Biochemist: The target is a bacterial DUF309 domain-containing protein.

Target sequence: MEHPEPPRYTDRPFPAYRFLPFQDDPERPHPRNDPAGHSYQEKDEHLPPFVADAWRECGPYLYGVDLFNYGYWWEAHEAFEAVWMVAGQKATRQGRFLQGLIQLAAAQLKRVMGAQRGAEFLTGAGCEKLSEVDGVYLGIDVAALVGDAKLCFAEDCGEFPSIELRF

Starting minibinder: MTEEEKELIEELRSFGPDNAKEAERLFRKFVRIYEKADPETRKELLKRADALAIIDKDFEKLLKKFKKYLKR

Computed backbone of the complex, before any changes:
Amino acid sequence: MEHPEPPRYTDRPFPAYRFLPFQDDPERPHPRNDPAGHSYQEKDEHLPPFVADAWRECGPYLYGVDLFNYGYWWEAHEAFEAVWMVAGQKATRQGRFLQGLIQLAAAQLKRVMGAQRGAEFLTGAGCEKLSEVDGVYLGIDVAALVGDAKLCFAEDCGEFPSIELRF
Amino acid sequence: MTEEEKELIEELRSFGPDNAKEAERLFRKFVRIYEKADPETRKELLKRADALAIIDKDFEKLLKKFKKYLKR
Repeated sequence: MEHPEPPRYTDRPFPAYRFLPFQDDPERPHPRNDPAGHSYQEKDEHLPPFVADAWRECGPYLYGVDLFNYGYWWEAHEAFEAVWMVAGQKATRQGRFLQGLIQLAAAQLKRVMGAQRGAEFLTGAGCEKLSEVDGVYLGIDVAALVGDAKLCFAEDCGEFPSIELRF
Repeated sequence: MTEEEKELIEELRSFGPDNAKEAERLFRKFVRIYEKADPETRKELLKRADALAIIDKDFEKLLKKFKKYLKR
């Protein structure tokens, strides 16, 4: 039985491939450093300051969610990181929450690469940061995401957490 | 920004291995280049180092010690 695909929150096309770091795969060159990469010579966008109450209007955040839900975890961590850079980094609630999302994306990369200890650490650290808030934050039901992330890791069965945004 | 500084930024943006030796090698390169960089480049290098520290705890530990040194 086929499961429905997660919803998309942006119209932005996905990268040509899902990058897996530390692979020597000519079909998936380093996105930024190889001339054949899907982000080679992209200039860093200078994003406006991220305001938590205006998350619905932040295309890069919404695209990060789309990337996360579709298994582009390297690219998702980069997208959330770009938002984090203009969100106040670790000094603000939204910045620490974005760190949690970055850590969950990186945890999935570590898991699929077989780096169990790294995946375990990042899952725990990410869930801890997300749990600094209760309820729905930046459109995310925190308990649902944290529970999903912990369950997917504990089962070690190839299931991956996903984010459902509540506008 | 020099070519060496640009190359370091791309290395910091690469997903770091779960490997303390590689984290220490990259950190030592970061310190060497940081010490030679102008103030605006230092700010950018620190932002990129902070980003890597989100996902690499070996690098995070080294960076925390370095930041204490800078504030002495």

Structural biologist: Every structure and binding outcome here comes from computation, not from experiment.

Biochemist: The first round mutates the binder's Arg13 to Tyr and Arg48 to Asn. What happens?

Structural biologist: Computed binding goes down sharply. In the starting design, both arginines form salt bridges with the target's Asp44. Arg13, in helix 1, also lies against target Arg32, and Arg48, in helix 3, against target Met85. The variant cannot be placed reliably, perhaps because neither replacement offers Asp44 a positive charge. The start remains our template.

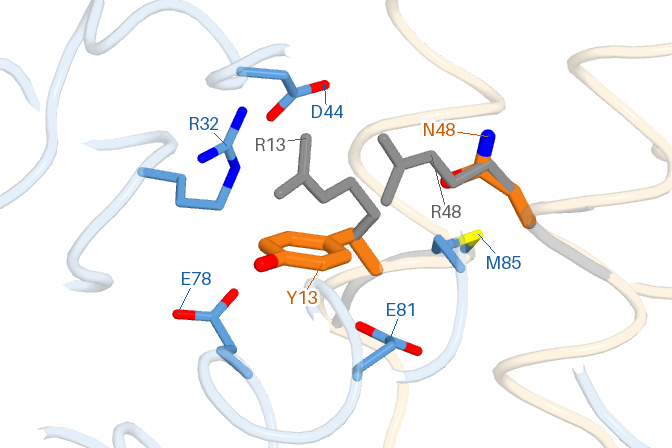
Arg13 to Tyr and Arg48 to Asn, overlaid on the template's pose near target Arg32, Asp44 and Met85, with old side chains gray, new ones orange and target residues blue. Here and below, any dashes link polar atoms that lie close in one sampled model; only those that persist from model to model count as bonds in the text.

Biochemist: What about Asp18 to Asn with Ile55 to Gly?

Structural biologist: Computed binding goes far down. The binder's loop residue 18 trades a hydrogen bond to the backbone of target Gly118 for contact with target Phe22. In helix 3, Ile55 rests on target Ala106, which glycine only grazes. Binder Ser14 gains a backbone hydrogen bond to target His30, but the lost hydrophobic bulk may matter more.

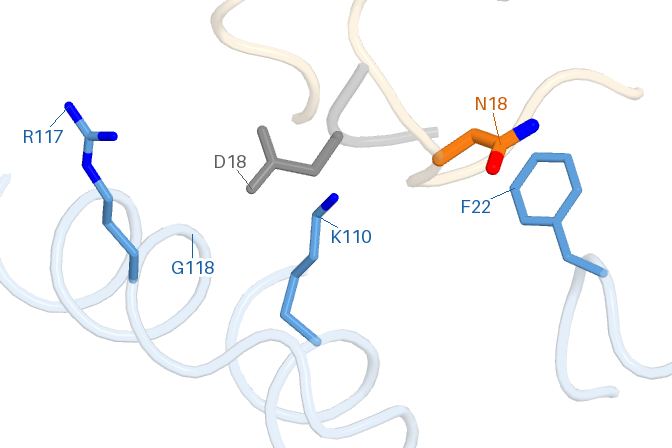
Asp18 to Asn beside target Phe22, Lys110 and Gly118.

Biochemist: And Asp50 to Met with Ile54 to Ala, both in helix 3?

Structural biologist: Down goes computed binding, by a wide margin. Ile54 nestles among the target's Trp84, Gln99, Ile102 and Gln103. Alanine keeps the backbone hydrogen bond to Gln103 but loses the packing against Ile102 and Gln103. Met50, like the aspartate, only brushes target Trp84 and Gln89, so an underfilled pocket is the likelier cause.

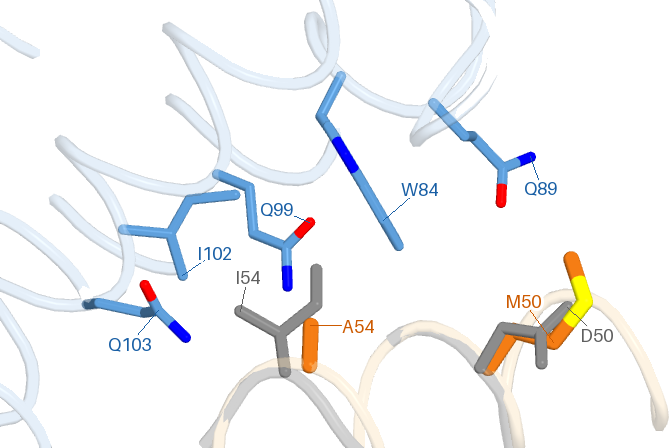
Ile54 to Ala and Asp50 to Met among target Trp84, Gln89, Ile102 and Gln103.

Biochemist: How do Asp18 to Trp and Ile54 to Phe fare?

Structural biologist: Computed binding goes down steeply, and no dependable binding arrangement emerges. Phenylalanine is hydrophobic, but its flat ring may not fit where branched isoleucine does. Tryptophan also removes the carboxylate that bonds to target Gly118, so either could be responsible.

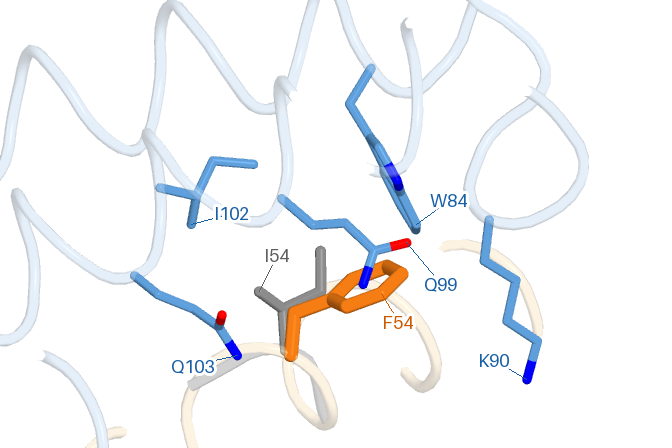
Ile54 to Phe, overlaid on the template's pose near target Trp84, Gln99, Ile102 and Gln103.

Biochemist: Next come Arg48 to Ile and Leu52 to Trp.

Structural biologist: That pair sends computed binding far down, leaving the binder's position uncertain. Isoleucine cannot reproduce the arginine's salt bridge to target Asp44. Leu52 has no consistent target contact, though a bulky tryptophan there could disturb the binder's own packing.

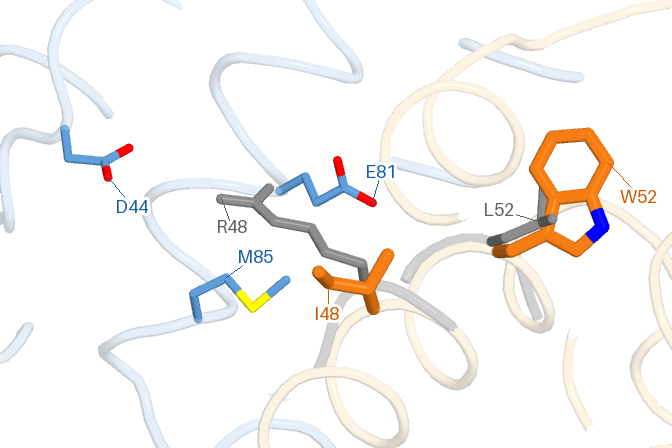
Arg48 to Ile and Leu52 to Trp, with target Asp44, Glu81 and Met85.

Biochemist: What do Ala51 to Asn and Lys67 to Leu do?

Structural biologist: Computed binding goes down heavily. Ala51, in helix 3, sits against target Glu81, where a larger polar group may lack room. Removing Lys67 from helix 4 might be expected to ease repulsion from target Lys90, but the variant has no trustworthy placement in which to check that.

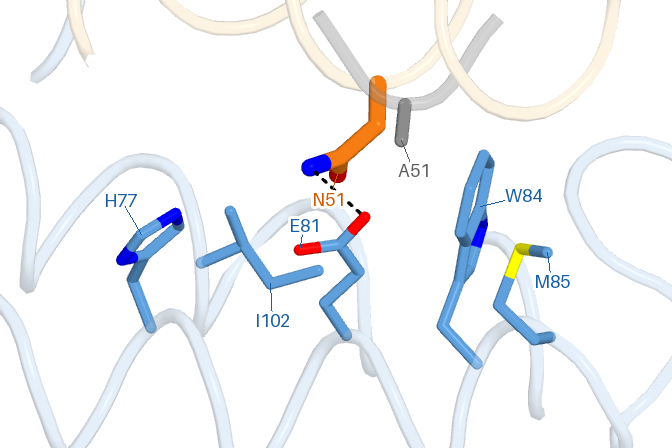
Ala51 to Asn near target Glu81, Trp84 and Met85.

Biochemist: Suppose Asp18 to Ala accompanies Arg48 to Ile.

Structural biologist: The result is a large move down in computed binding, with no settled complex. These side chains can supply neither the hydrogen bond to target Gly118 nor the salt bridge to target Asp44. Ile48 has now fared badly with different partners, which casts suspicion on it without isolating it.

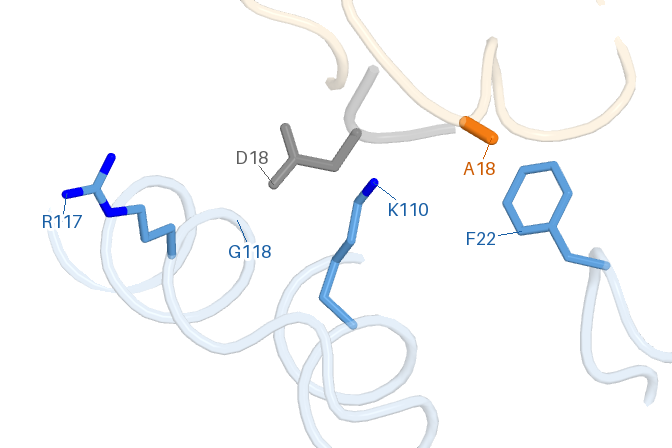
Asp18 to Ala, overlaid on the template's pose near target Phe22, Lys110 and Gly118.

Biochemist: And Arg13 to Tyr with Ile54 to Lys?

Structural biologist: Computed binding goes a long way down, and the docking is unresolved. Tyrosine gives up the charge that pairs with target Asp44. Lysine would bring a charge into the pocket by target Trp84 and Ile102, where shedding its water is probably costly.

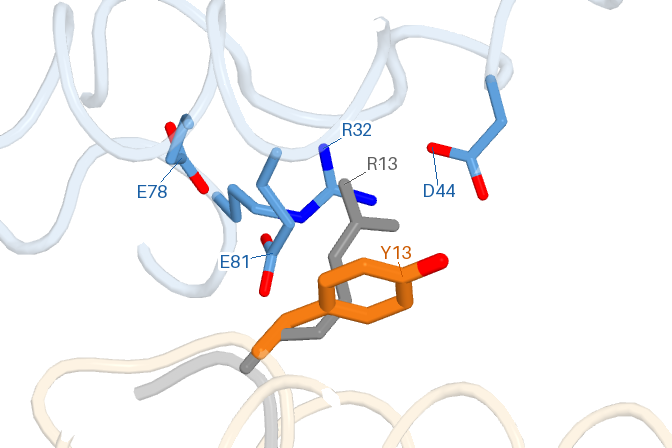
Arg13 to Tyr, overlaid on the template's pose near target Arg32, Asp44 and Glu78.

Biochemist: What about Arg13 to Asp and Ile54 to Ser at those same positions?

Structural biologist: Here computed binding goes down drastically, without a credible bound structure. Aspartate might suit target Arg32, but would face a like charge in target Asp44. Small, polar serine would leave much of the isoleucine's pocket empty.

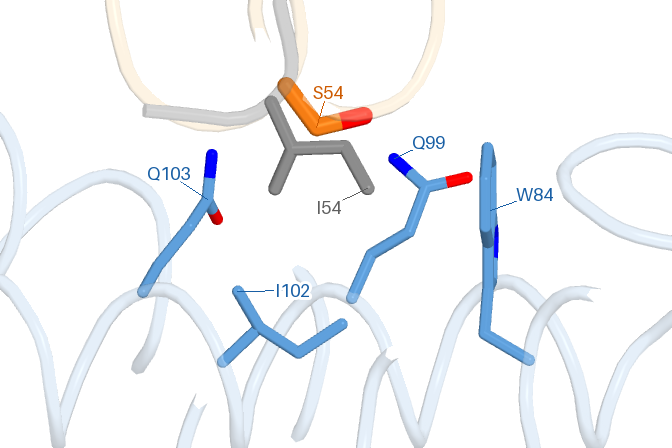
Ile54 to Ser, overlaid on the template's pose among target Trp84, Gln99, Ile102 and Gln103.

Biochemist: How about Pro17 to Lys with Asp50 to Glu?

Structural biologist: Computed binding goes up. Glutamate is one methylene longer than aspartate and forms a salt bridge with target Lys90, where Asp50 only skims target Trp84 and Gln89. In the loop, Lys17 has less contact with target Phe22 than proline has, but binder Asp18 now touches Phe22 and pairs with target Lys110. Binder Ser14 also gains the backbone hydrogen bond to target His30. The new charge pairs plausibly help, though neither mutation can be credited alone. Both enter the template.

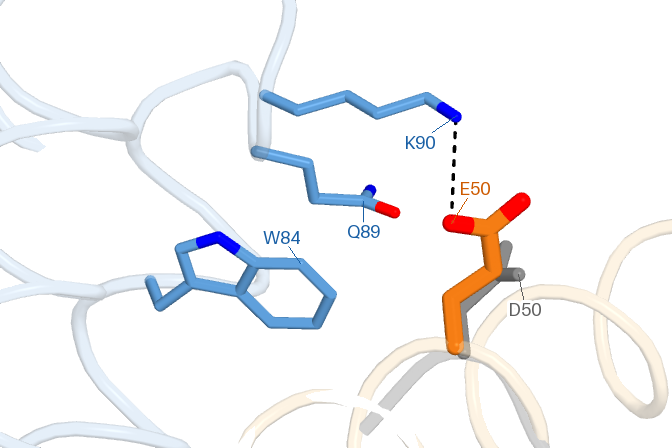
Asp50 to Glu beside target Trp84, Gln89 and Lys90.

Biochemist: On that template, what comes of Arg25 to Lys and Lys57 to Pro?

Structural biologist: They take computed binding up, and both are carried forward. The contacts don't explain it: position 25, in helix 2, has no lasting target contact either way, and Pro57 lies against target Phe121 as the lysine does. Proline might steady the beginning of helix 4, but that is conjecture.

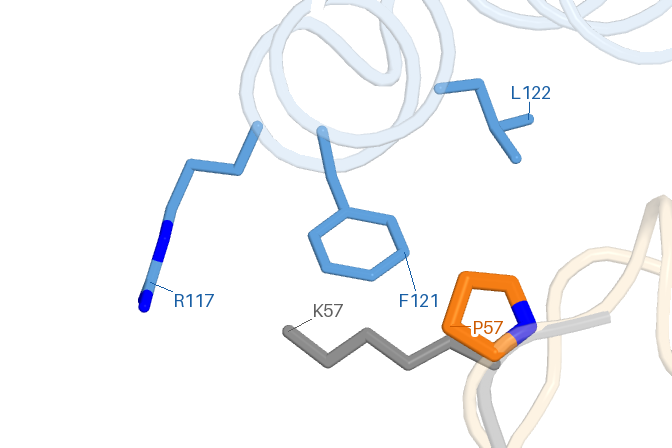
Lys57 to Pro near target Arg117, Phe121 and Leu122.

Biochemist: What follows from Glu10 to Leu and Gly16 to Ala?

Structural biologist: Computed binding goes down. In the loop, glycine only grazes target Pro21 and Trp74, whereas alanine presses against both and Phe19, with a backbone hydrogen bond to target Phe22. In helix 1, however, Leu10 loses the salt bridge to target Arg32, and binder Arg13 stops packing against that residue. Those losses seem to outweigh the gains, so the template stays.

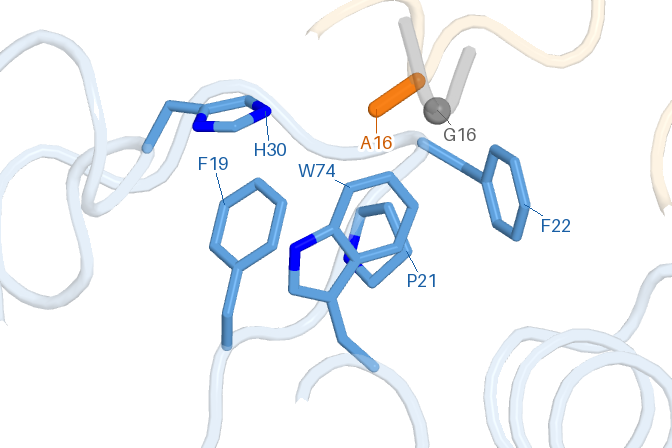
Gly16 to Ala among target Phe19, Pro21, Phe22 and Trp74.

Biochemist: And Phe15 to Trp with Arg48 to Gln?

Structural biologist: Computed binding goes down markedly. In this template, Arg48 bridges to target Glu81 as well as Asp44 and leans on Met85. Neutral glutamine retains only a light touch on Met85. In the loop, Phe15 now just brushes target Trp74, and tryptophan adds only glancing contacts with target Pro21, Phe22 and Lys110, apparently too little to compensate.

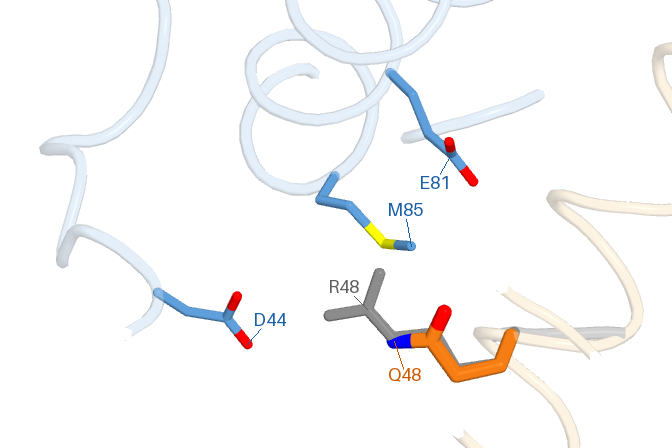
Arg48 to Gln facing target Asp44, Glu81 and Met85.

Biochemist: What do the predictions say for Arg13 to Gln and Ala51 to Met?

Structural biologist: They put computed binding far down, and the binder shifts. Gln13 hydrogen-bonds to target Arg32 but loses Asp44. Met51 keeps target Glu81 and exchanges Trp84 for Met85. Binder Phe15 gains packing, but Ser14 loses its bond to target His30, and binder Arg48 loses Glu81 and Met85. The longer methionine may be displacing that arginine.

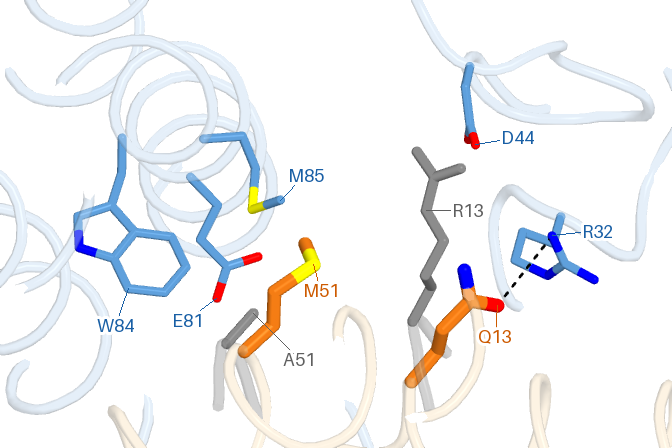
Arg13 to Gln and Ala51 to Met, with target Arg32, Asp44, Glu81, Trp84 and Met85.

Biochemist: Then Asp18 to Met with Ile54 to Tyr?

Structural biologist: Computed binding goes down severely, and the model finds no convincing way to dock the variant. Methionine cannot form the salt bridge with target Lys110. Tyrosine, like phenylalanine earlier, may be the wrong shape for the pocket between target Trp84 and Gln103.

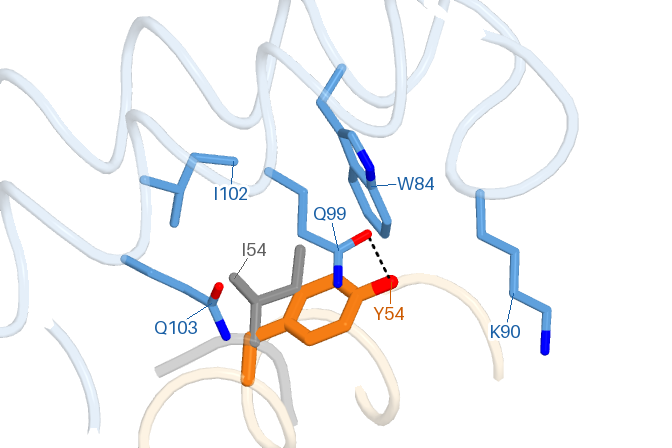
Ile54 to Tyr near target Trp84, Gln99, Ile102 and Gln103.

Biochemist: What happens with Arg13 to Phe and Asp18 to Glu?

Structural biologist: For this pair computed binding goes down greatly. Glu18 preserves the salt bridge to target Lys110 and adds contact with Phe22. Phe13 lies against target Arg32 and Glu78 but cannot pair with Asp44. That missing charge is the likelier explanation, and it fits every replacement tried at position 13.

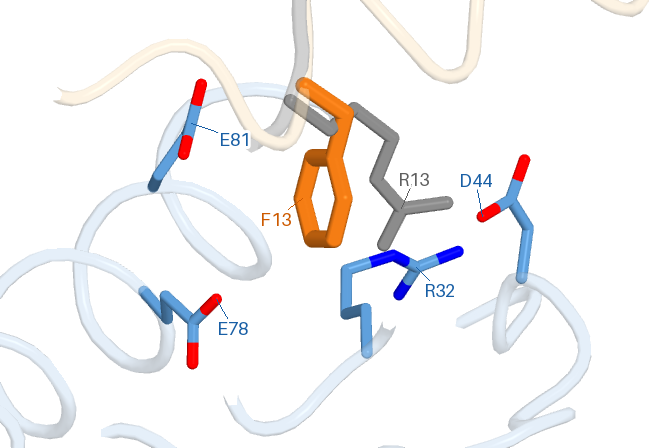
Arg13 to Phe beside target Arg32, Asp44 and Glu78.

Biochemist: And Ala51 to Asp with Ile55 to Phe?

Structural biologist: Computed binding goes down sharply, with no reliable placement. Ala51 fits against target Glu81 and Trp84, so aspartate would set one negative charge beside another. Ile55 contacts target His77 and Ala106, where an aromatic ring may be too bulky.

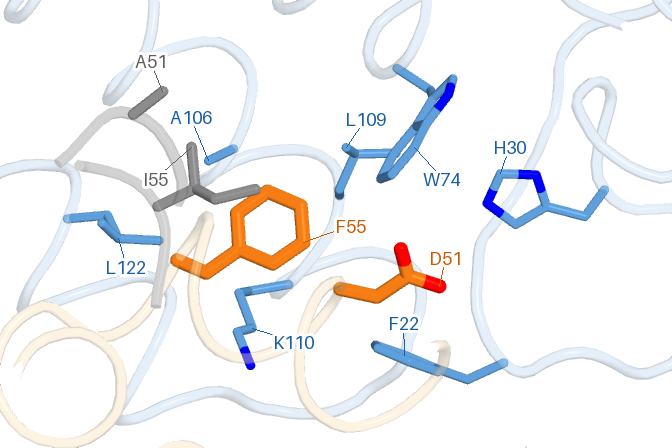
Ile55 to Phe and Ala51 to Asp, with target residues including Trp74, Ala106 and Leu109.

Biochemist: Which design comes out best overall?

Structural biologist: The template carrying Pro17 to Lys, Arg25 to Lys, Asp50 to Glu and Lys57 to Pro. Its computed binding is far above the start's, and its interface is predicted with confidence.

Its sequence: MTEEEKELIEELRSFGKDNAKEAEKLFRKFVRIYEKADPETRKELLKRAEALAIIDPDFEKLLKKFKKYLKR

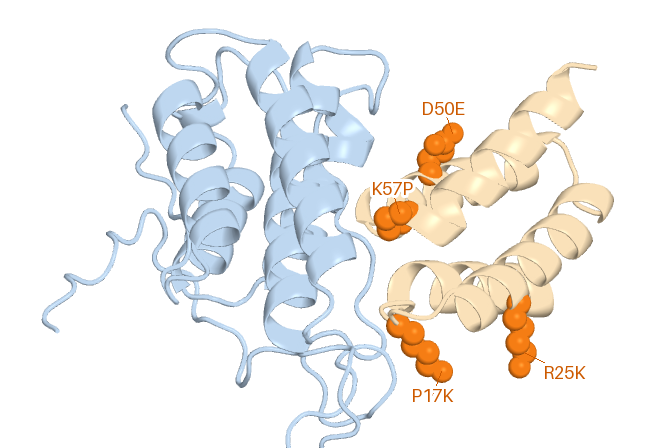
The whole final complex, with the target pale blue, the binder pale orange and side chains that differ from the start as orange spheres.

Biochemist: So what does this target want from a binder?

Structural biologist: The predictions favor a close-fitting hydrophobic center in helix 3. That means branched Ile54 in the pocket of target Trp84, Gln99, Ile102 and Gln103, Ile55 against target His77 and Ala106, and small Ala51 against target Glu81 and Trp84.

Around it they favor complementary charges: binder Arg13 and Arg48 for target Asp44, with Arg48 also reaching Glu81, and acidic side chains at binder positions 10, 18 and 50 for target Arg32, Lys110 and Lys90, respectively. The best design also has Ser14 bonded through the backbone to target His30, and Pro57 against target Phe121.

Mutations all come in pairs here, so each preference is an inference. Still, the predictions argue against removing either interface arginine's charge, enlarging position 51, putting small or aromatic residues at 54 or 55, making 54 polar, or giving up a salt bridge for extra packing in the loop.